# Mutating a nanobody against a DUF2190 protein

The target is a DUF2190 domain-containing protein from Burkholderiales.

Target sequence: MGISSLFRGRVAEAAIAAHLILKGGVGAMSCVVAAAATDKLLGTSDELDHVTGEMVDMSVSPIASVRLGGTVVAGDPLTSDANGKAIATTTTGNRIIGFAEVGGVLNDVITYLRAPGVI

Starting nanobody, numbered sequentially along the chain: QWQLVESGGGLVQAGGSLRLSCTASGFTFSINVRGWYRQTAGNEREWVALILSSGLIFYADSVKGRFTISRDNAKNTVYLQMNSLKPEDTAVYYCTALVRRGKRSAGVYWGQGTPVTVSS

Backbone model:
């Protein structure tokens, strides 16, 4: 059974590299790269780099992609590091984007099961 | 062959309650994450509630405090107790399983879906 991808556009308030975790910006329907596990994590950017003012496609599909900020194993809950990369977390109170579908190491792009929320 | 079989959906008045069930069978690997997604027409499936094999539980912000996920390991079944239902909860609810097949290998599986309609 295949899963199709769907995206929602948001205006970049700063430069946004591919496959990074996003949080909302100051403006309506805007975004910036997330910088902390306590940010309200919206999702991840697409495969293209974007500059300020460009429309960024943020995946809202159940399966999405993210660049890793460290080693993870399949099933790990994922939060943001300071650079918007995904790291494993078990810390109560952290926001998560979801759960790693596959394992990986620093700077790998992996798929994850999208489940934005609080651990 | 694996199966995820949902039940418990239906029509309910706003403010009411429903309990969904999902029984898993035929998986040859351990299931790491189980739970529920929901889908409205024209939108992607969105998560609702998930429970890890460790017992850690996660809820979407929109349902926190109203929905409770639980499990019965002897029956290989997870439940979603939905209280204080709102018309916005109207959707097809899908049982979900993330099955870890190895350290770097997993798969996501979906049930057929059970419709829930909340009338105002």
């Amino acid at each position: 059974m295949g899963i199709s991808s769907l995206f929602r556009g948001r205006v970049a308030e700063a430069a946004i590299a591919a496959h990074l975790i996003l949080k909302g910006g100051v403006g309506a329907m805007s975004c910036v790269v997330a910088a902390a596990a306590t940010d309200k994590l919206l999702g991840t950017s697409d495969e293209l780099d974007h500059v300020t003012g460009e429309m960024v496609d943020m995946s809202v599909s159940p399966i999405a992609s993210v660049r890793l900020g460290g080693t993870v194993v399949a099933g790990d809950p994922l939060t943001s590091d300071a650079n918007g990369k995904a790291i494993a977390t078990t810390t109560t109170g952290n926001r998560i984007i979801g759960f790693a579908e596959v394992g990986g190491v620093l700077n790998d792009v992996i798929t994850y099961l999208r489940a934005p929320g609080v651990i | 062959q694996w199966q995820l079989v949902e039940s418990g959906g239906g029509l309910v008045q706003a403010g009411g309650s429903l309990r969904l069930s999902c029984t898993a069978s035929g998986f040859t690997f351990s299931i790491n994450v189980r739970g529920w997604y929901r889908q409205t027409a024209g939108n992607e499936r969105e998560w609702v509630a998930l429970i890890l094999s460790s017992g850690l539980i996660f809820y979407a912000d929109s349902v926190k405090g109203r929905f409770t996920i639980s499990r019965d390991n002897a029956k290989n079944t997870v439940y979603l107790q939905m209280n204080s239902l709102k018309p916005e909860d109207t959707a097809v609810y899908y049982c979900t399983a993330l099955v870890r097949r190895g350290k770097r290998s997993a798969g996501v599986y979906w049930g057929q879906g059970t419709p829930v309609t909340v009338s105002s």

All structures and binding outcomes here are computational estimates, and none has been measured.

## 1. F58→E/L98→Y

The nanobody's F58, in CDR2, rests against target I96, F99 and I119, while L98 in CDR3 meets target L113. Does F58→E/L98→Y improve binding? No, predicted binding is far worse, and the starting design remains the parent sequence.

The variant cannot be placed reliably on the target. Putting a charge against a hydrophobic patch is a plausible cost, though the larger tyrosine could also be responsible.

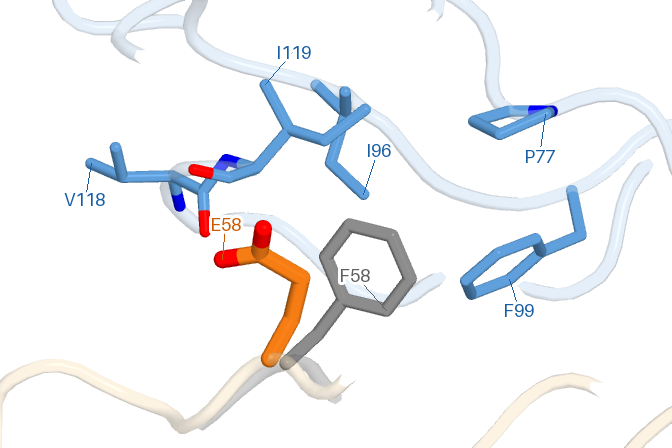
F58→E laid onto the parent's pose near target P77, I96, F99, V118 and I119, with the old side chain gray, the new one orange and target residues blue. These views use one predicted model apiece and draw its polar contacts as dashes; the text follows the consensus of the predictions, so the two can differ.

## 2. N32→T/V108→L

N32 in CDR1 grazes target G75, and V108 in CDR3 sits against target I63 and L113. What does N32→T/V108→L do to binding strength? Predicted strength decreases, so the pair is dropped.

No dependable binding geometry emerges, and this variant alone cannot separate the two mutations.

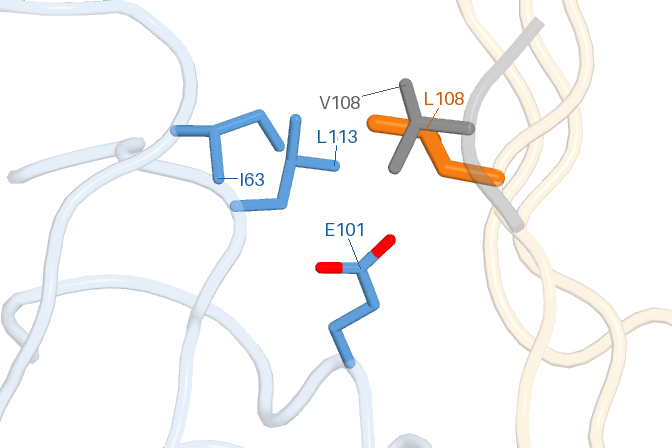
V108→L beside target I63, E101 and L113.

## 3. N32→T

Here only N32, with its faint contact to target G75, changes. Should N32→T be a priority when choosing binders to make? Yes, predicted binding rises, and this becomes the parent sequence.

Threonine still only grazes G75. Elsewhere, binder L52 gains target P77 and binder L98 gains target E101, while binder K103 loses a backbone hydrogen bond to target A74. These shifts do not clearly explain the gain, but the result points to V108→L as the previous variant's liability.

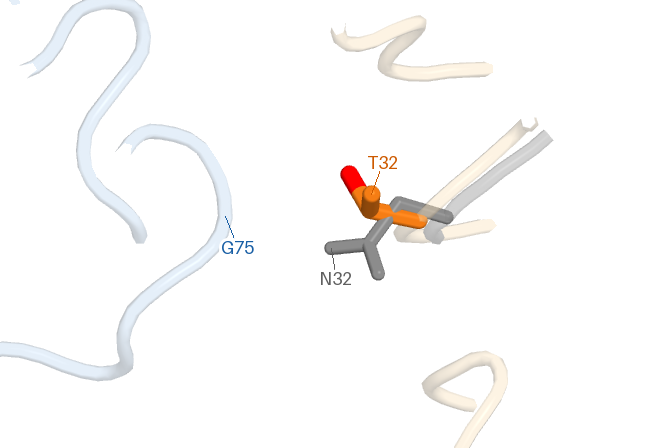
N32→T next to target G75.

## 4. R104→T

In the new parent, CDR3's R104 lies against target G103 and forms a salt bridge with target D108. Does R104→T gain or lose affinity? It is predicted to lose affinity.

Threonine makes no lasting target contact, and binder L52 loses target P77. A short, neutral side chain probably cannot replace arginine's reach and charge.

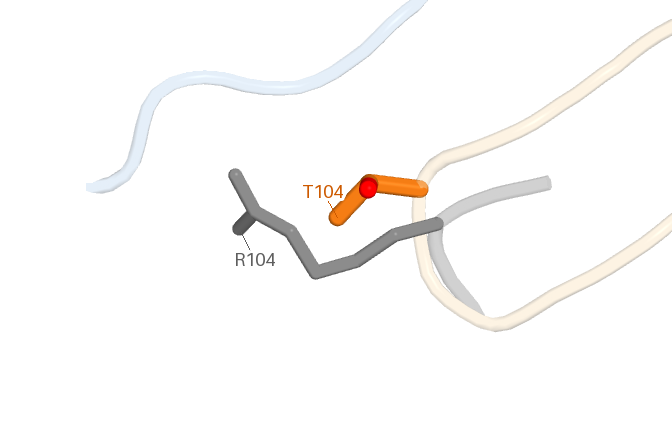
R104→T, with the parent laid onto the new pose and no target residue close enough to draw.

## 5. L52→R/G107→N

L52 in CDR2 contacts target P77 and F99, while G107 in CDR3 brushes target E101. Is L52→R/G107→N likely to help or hurt the interaction? The prediction is that it hurts.

Arginine meets target G75, hydrogen-bonds to its backbone and forms a salt bridge with target D76. Binder F58 and W110 also pick up target P77 and I3, respectively. Losing leucine's hold on F99 may outweigh these additions, or the asparagine may be the problem.

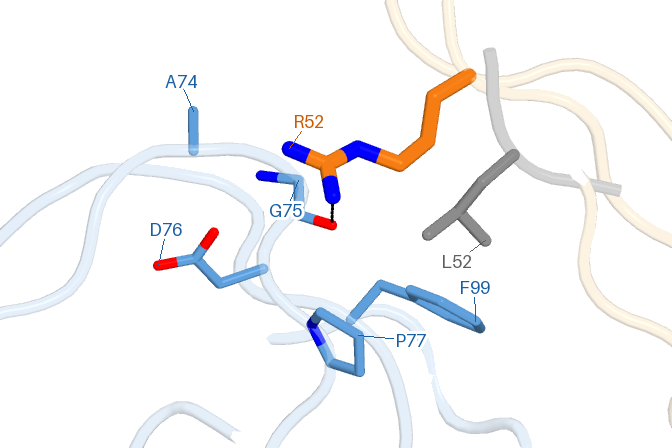
L52→R among target A74, G75, D76, P77 and F99.

## 6. G107→N

This variant changes only G107, at the fringe of target E101. Where does G107→N stand relative to the parent sequence? It falls behind in predicted binding.

Asparagine barely reaches E101 either. Binder F58 gains target P77, but binder R104 and V108 lose their packing against target G103 and E101, respectively. Replacing glycine may disturb this parent's CDR3, so the previous loss cannot be pinned on L52→R.

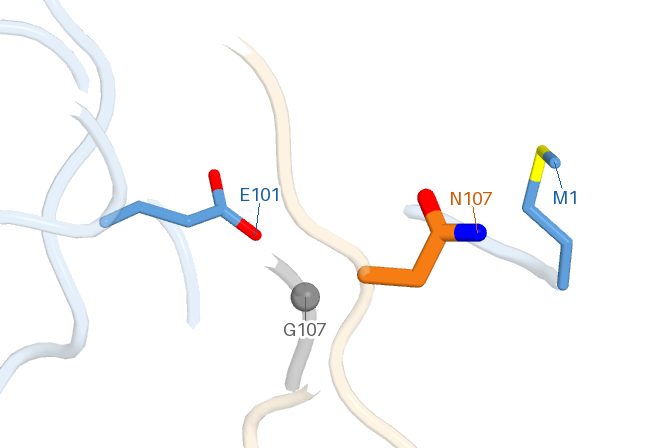
G107→N with target M1 and E101.

## 7. V108→I

The parent's V108 nestles against target I63, E101 and L113. Is V108→I an improvement? No, modelled binding regresses.

Isoleucine keeps the same partners, so the contacts do not explain the loss. Since leucine also appears unfavorable here, the site may have little room for anything larger than valine.

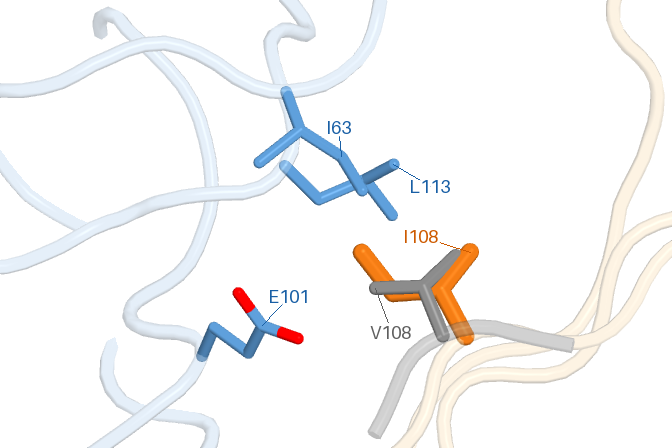
V108→I against target I63, E101 and L113.

## 8. R100→L/A106→K

Within CDR3, R100 leans on target A74 and A106 on target E101. How does R100→L/A106→K affect binding strength? Computed strength goes down.

Leucine retains A74, but lysine only skims E101 and forms no salt bridge despite the opposite charges. Binder E44, L52 and R104 lose their packing with target V60, P77 and G103, respectively. That suggests a wider shift in fit, which either mutation could cause.

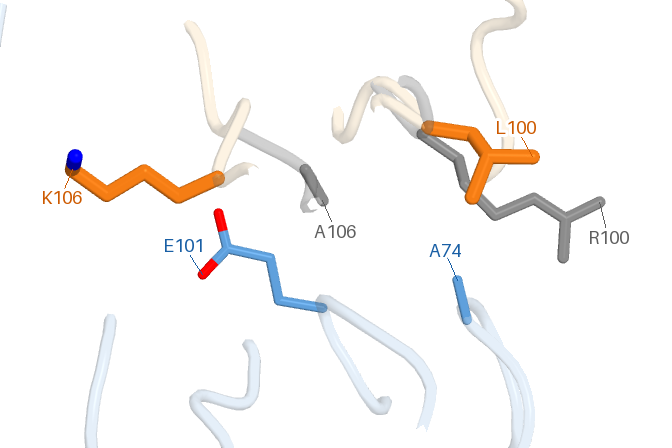
R100→L/A106→K near target A74 and E101, with the parent laid onto the new pose.

## 9. T96→M/A106→I

CDR3's T96 lightly touches target L113, and its A106 rests on target E101. Does T96→M/A106→I deserve priority? No, binding is expected to fall.

The variant's placement is too uncertain to assign contacts. Both side chains grow, so crowding at either site is possible.

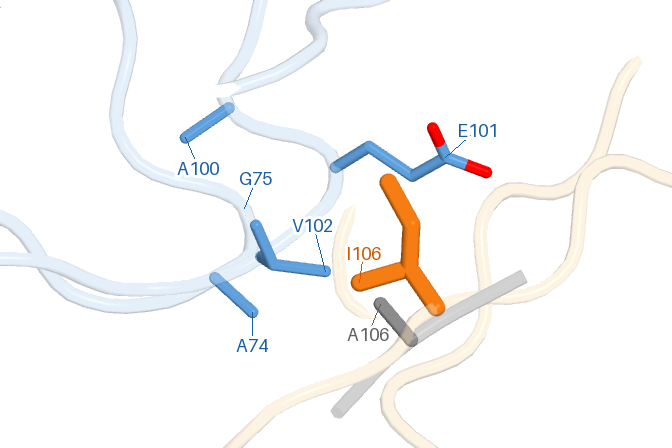
A106→I with target A74, G75, A100, E101 and V102.

## 10. R104→S

Binder R104 contacts target G103 and pairs its charge with target D108. Is affinity gained or lost with R104→S? It is lost, according to the prediction.

Serine only brushes target V102 and G103, and the salt bridge is gone. Together with the threonine result, this suggests that a small hydroxyl group is a poor substitute for a long, positive side chain here.

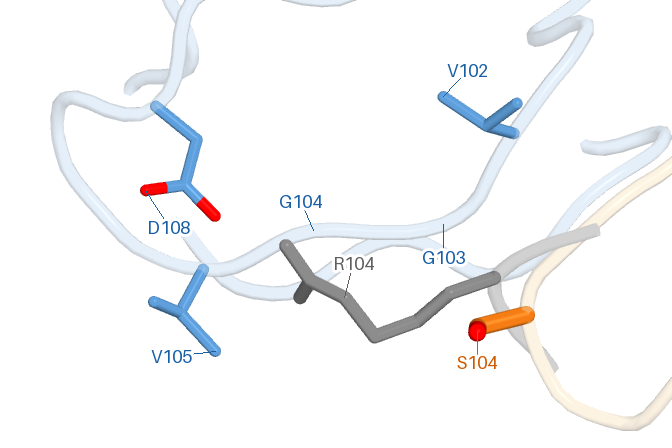
R104→S beside target V102, G103, G104, V105 and D108.

## 11. K103→W/A106→S

K103 in CDR3 makes glancing contact with target A74 and G103, while binder A106 sits against target E101. Would K103→W/A106→S hurt the interaction or help it? It is expected to hurt.

Tryptophan only skims target V73, A74 and G103, while serine hydrogen-bonds to the backbone of E101. The large ring may bury too little surface, and the new bond may not repay the cost of shedding water. Neither effect is isolated.

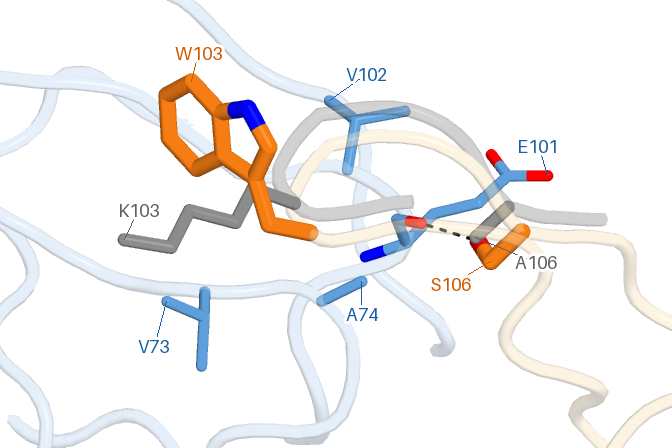
K103→W/A106→S near target V73, A74, E101 and V102.

## 12. L98→W/R104→Q

In CDR3, L98 contacts target E101, and R104 engages target G103 and D108. Where does L98→W/R104→Q stand against the parent sequence? Its predicted binding is far behind.

No reliable bound arrangement is found. Glutamine removes the charge, as the other replacements of R104 do, and tryptophan may be too bulky at position 98. Their shares of the loss are unknown.

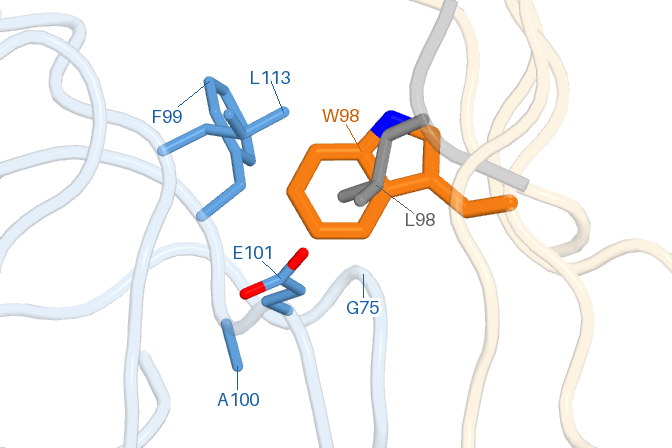
L98→W among target G75, F99, A100, E101 and L113.

## 13. L52→K/G107→N

Binder L52 lies against target P77 and F99, and binder G107 just reaches target E101. Does L52→K/G107→N bind better? No, the prediction is a regression.

Lysine leaves F99 and only grazes target G75 and P77, while asparagine stays at the edge of E101. Lost hydrophobic contact may matter, but G107→N is already unfavorable by itself in this parent.

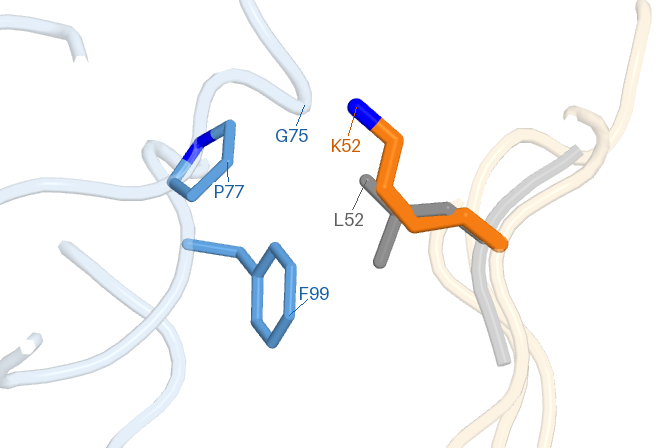
L52→K beside target G75, P77 and F99.

## 14. L56→K/A106→G

L56 in CDR2 has no consistent target contact, while A106 in CDR3 rests on target E101. What is the impact of L56→K/A106→G on binding strength? Predicted strength increases greatly, and both mutations join N32→T in the parent sequence.

Lysine hydrogen-bonds to target T92 and lies against target I119. Glycine lightly touches target A74, E101 and V102. Binder T96 and K103 gain packing with target L113 and V73, respectively, while binder L52 loses target P77.

Lysine's reach may add a useful contact, and glycine may let CDR3 settle more closely. That would fit the losses in every variant with a larger residue at 106, but neither position is ever changed alone.

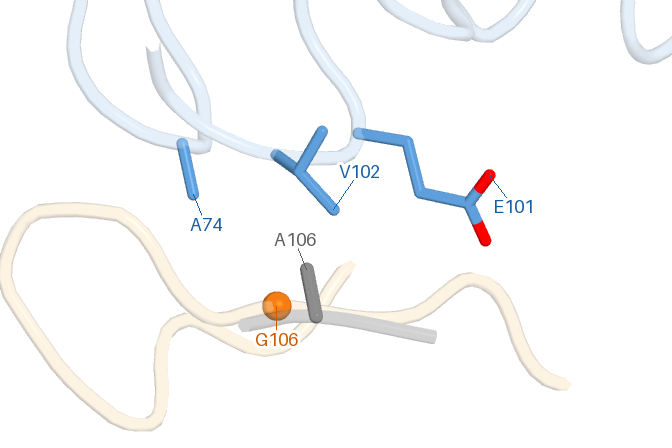
A106→G with target A74, E101 and V102.

## 15. F29→G/G107→N

F29 in CDR1 makes no persistent target contact, and G107 in CDR3 brushes target E101. Should F29→G/G107→N be prioritized? Yes, computed binding rises, and the variant becomes the parent sequence.

Glycine makes no stable contact either, asparagine still only brushes E101, and binder R100 loses a hydrogen bond to the backbone of target A74. The contacts do not explain the gain. F29→G may act indirectly, or the glycine now at 106 may help the loop accommodate the previously unfavorable asparagine.

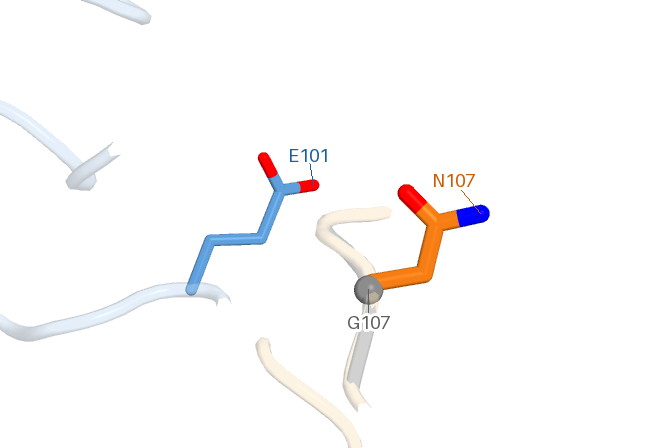
G107→N next to target E101.

## 16. L50→N

L50 in CDR2 presses against target F99. Does L50→N gain or lose affinity? It loses predicted affinity, so leucine stays.

Asparagine still meets F99, but binder W47 loses its hydrogen bond to the backbone of target P116. Binder E44 and T96 also lose packing with target V60 and L113, respectively. A polar amide probably suits this aromatic surface less well than leucine does.

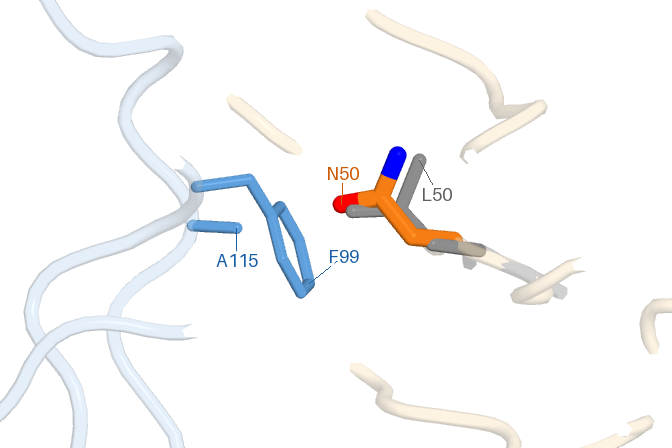
L50→N beside target F99 and A115.

## The resulting design

The best design is variant 15, which carries F29→G/N32→T/L56→K/A106→G/G107→N. Its interface is modelled with confidence, and it is predicted to bind far better than the starting nanobody.

Final sequence: QWQLVESGGGLVQAGGSLRLSCTASGFTGSITVRGWYRQTAGNEREWVALILSSGKIFYADSVKGRFTISRDNAKNTVYLQMNSLKPEDTAVYYCTALVRRGKRSGNVYWGQGTPVTVSS

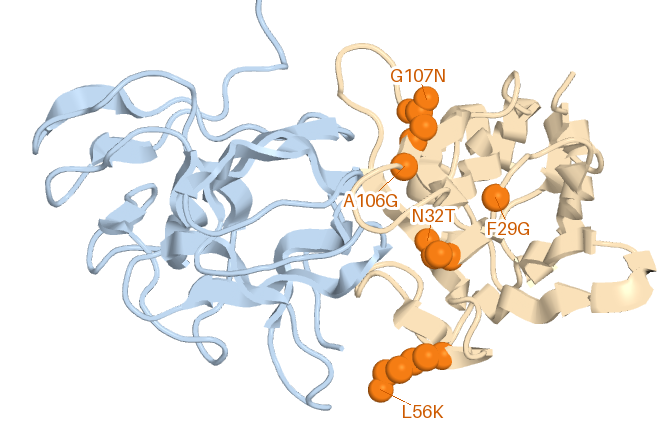
The whole final complex, with the target pale blue, the binder pale orange and side chains that differ from the start as orange spheres.

## What this target wants from a binder

The predictions favor hydrophobic cover for target F99, supplied by binder V33, L50, L52, F58 and L98. A second patch, target P62, I63 and L113, is shared among binder Y37, V108 and W110. The framework aromatics Y37 and W47 also hydrogen-bond to the target backbone at R114 and P116, respectively, though no variant tests them.

In CDR3, the predictions favor arginine at 104 to pair with target D108, and a compact valine at 108. Binder K103 and R104 add backbone hydrogen bonds to target A74 and G103. Threonine at binder position 32 helps by itself, whereas K56 with G106, and then G29 with N107, are supported only as pairs.

The clearest things to avoid in the binder are small neutral residues at 104, extra bulk at 108 and a polar replacement for L50. Charges at 52 or 58 and larger residues at 98 or 106 also look risky, although that evidence comes from double mutants. A new hydrogen bond or salt bridge does not guarantee better predicted binding, and a loop mutation such as G107→N needs judging in the sequence that will carry it.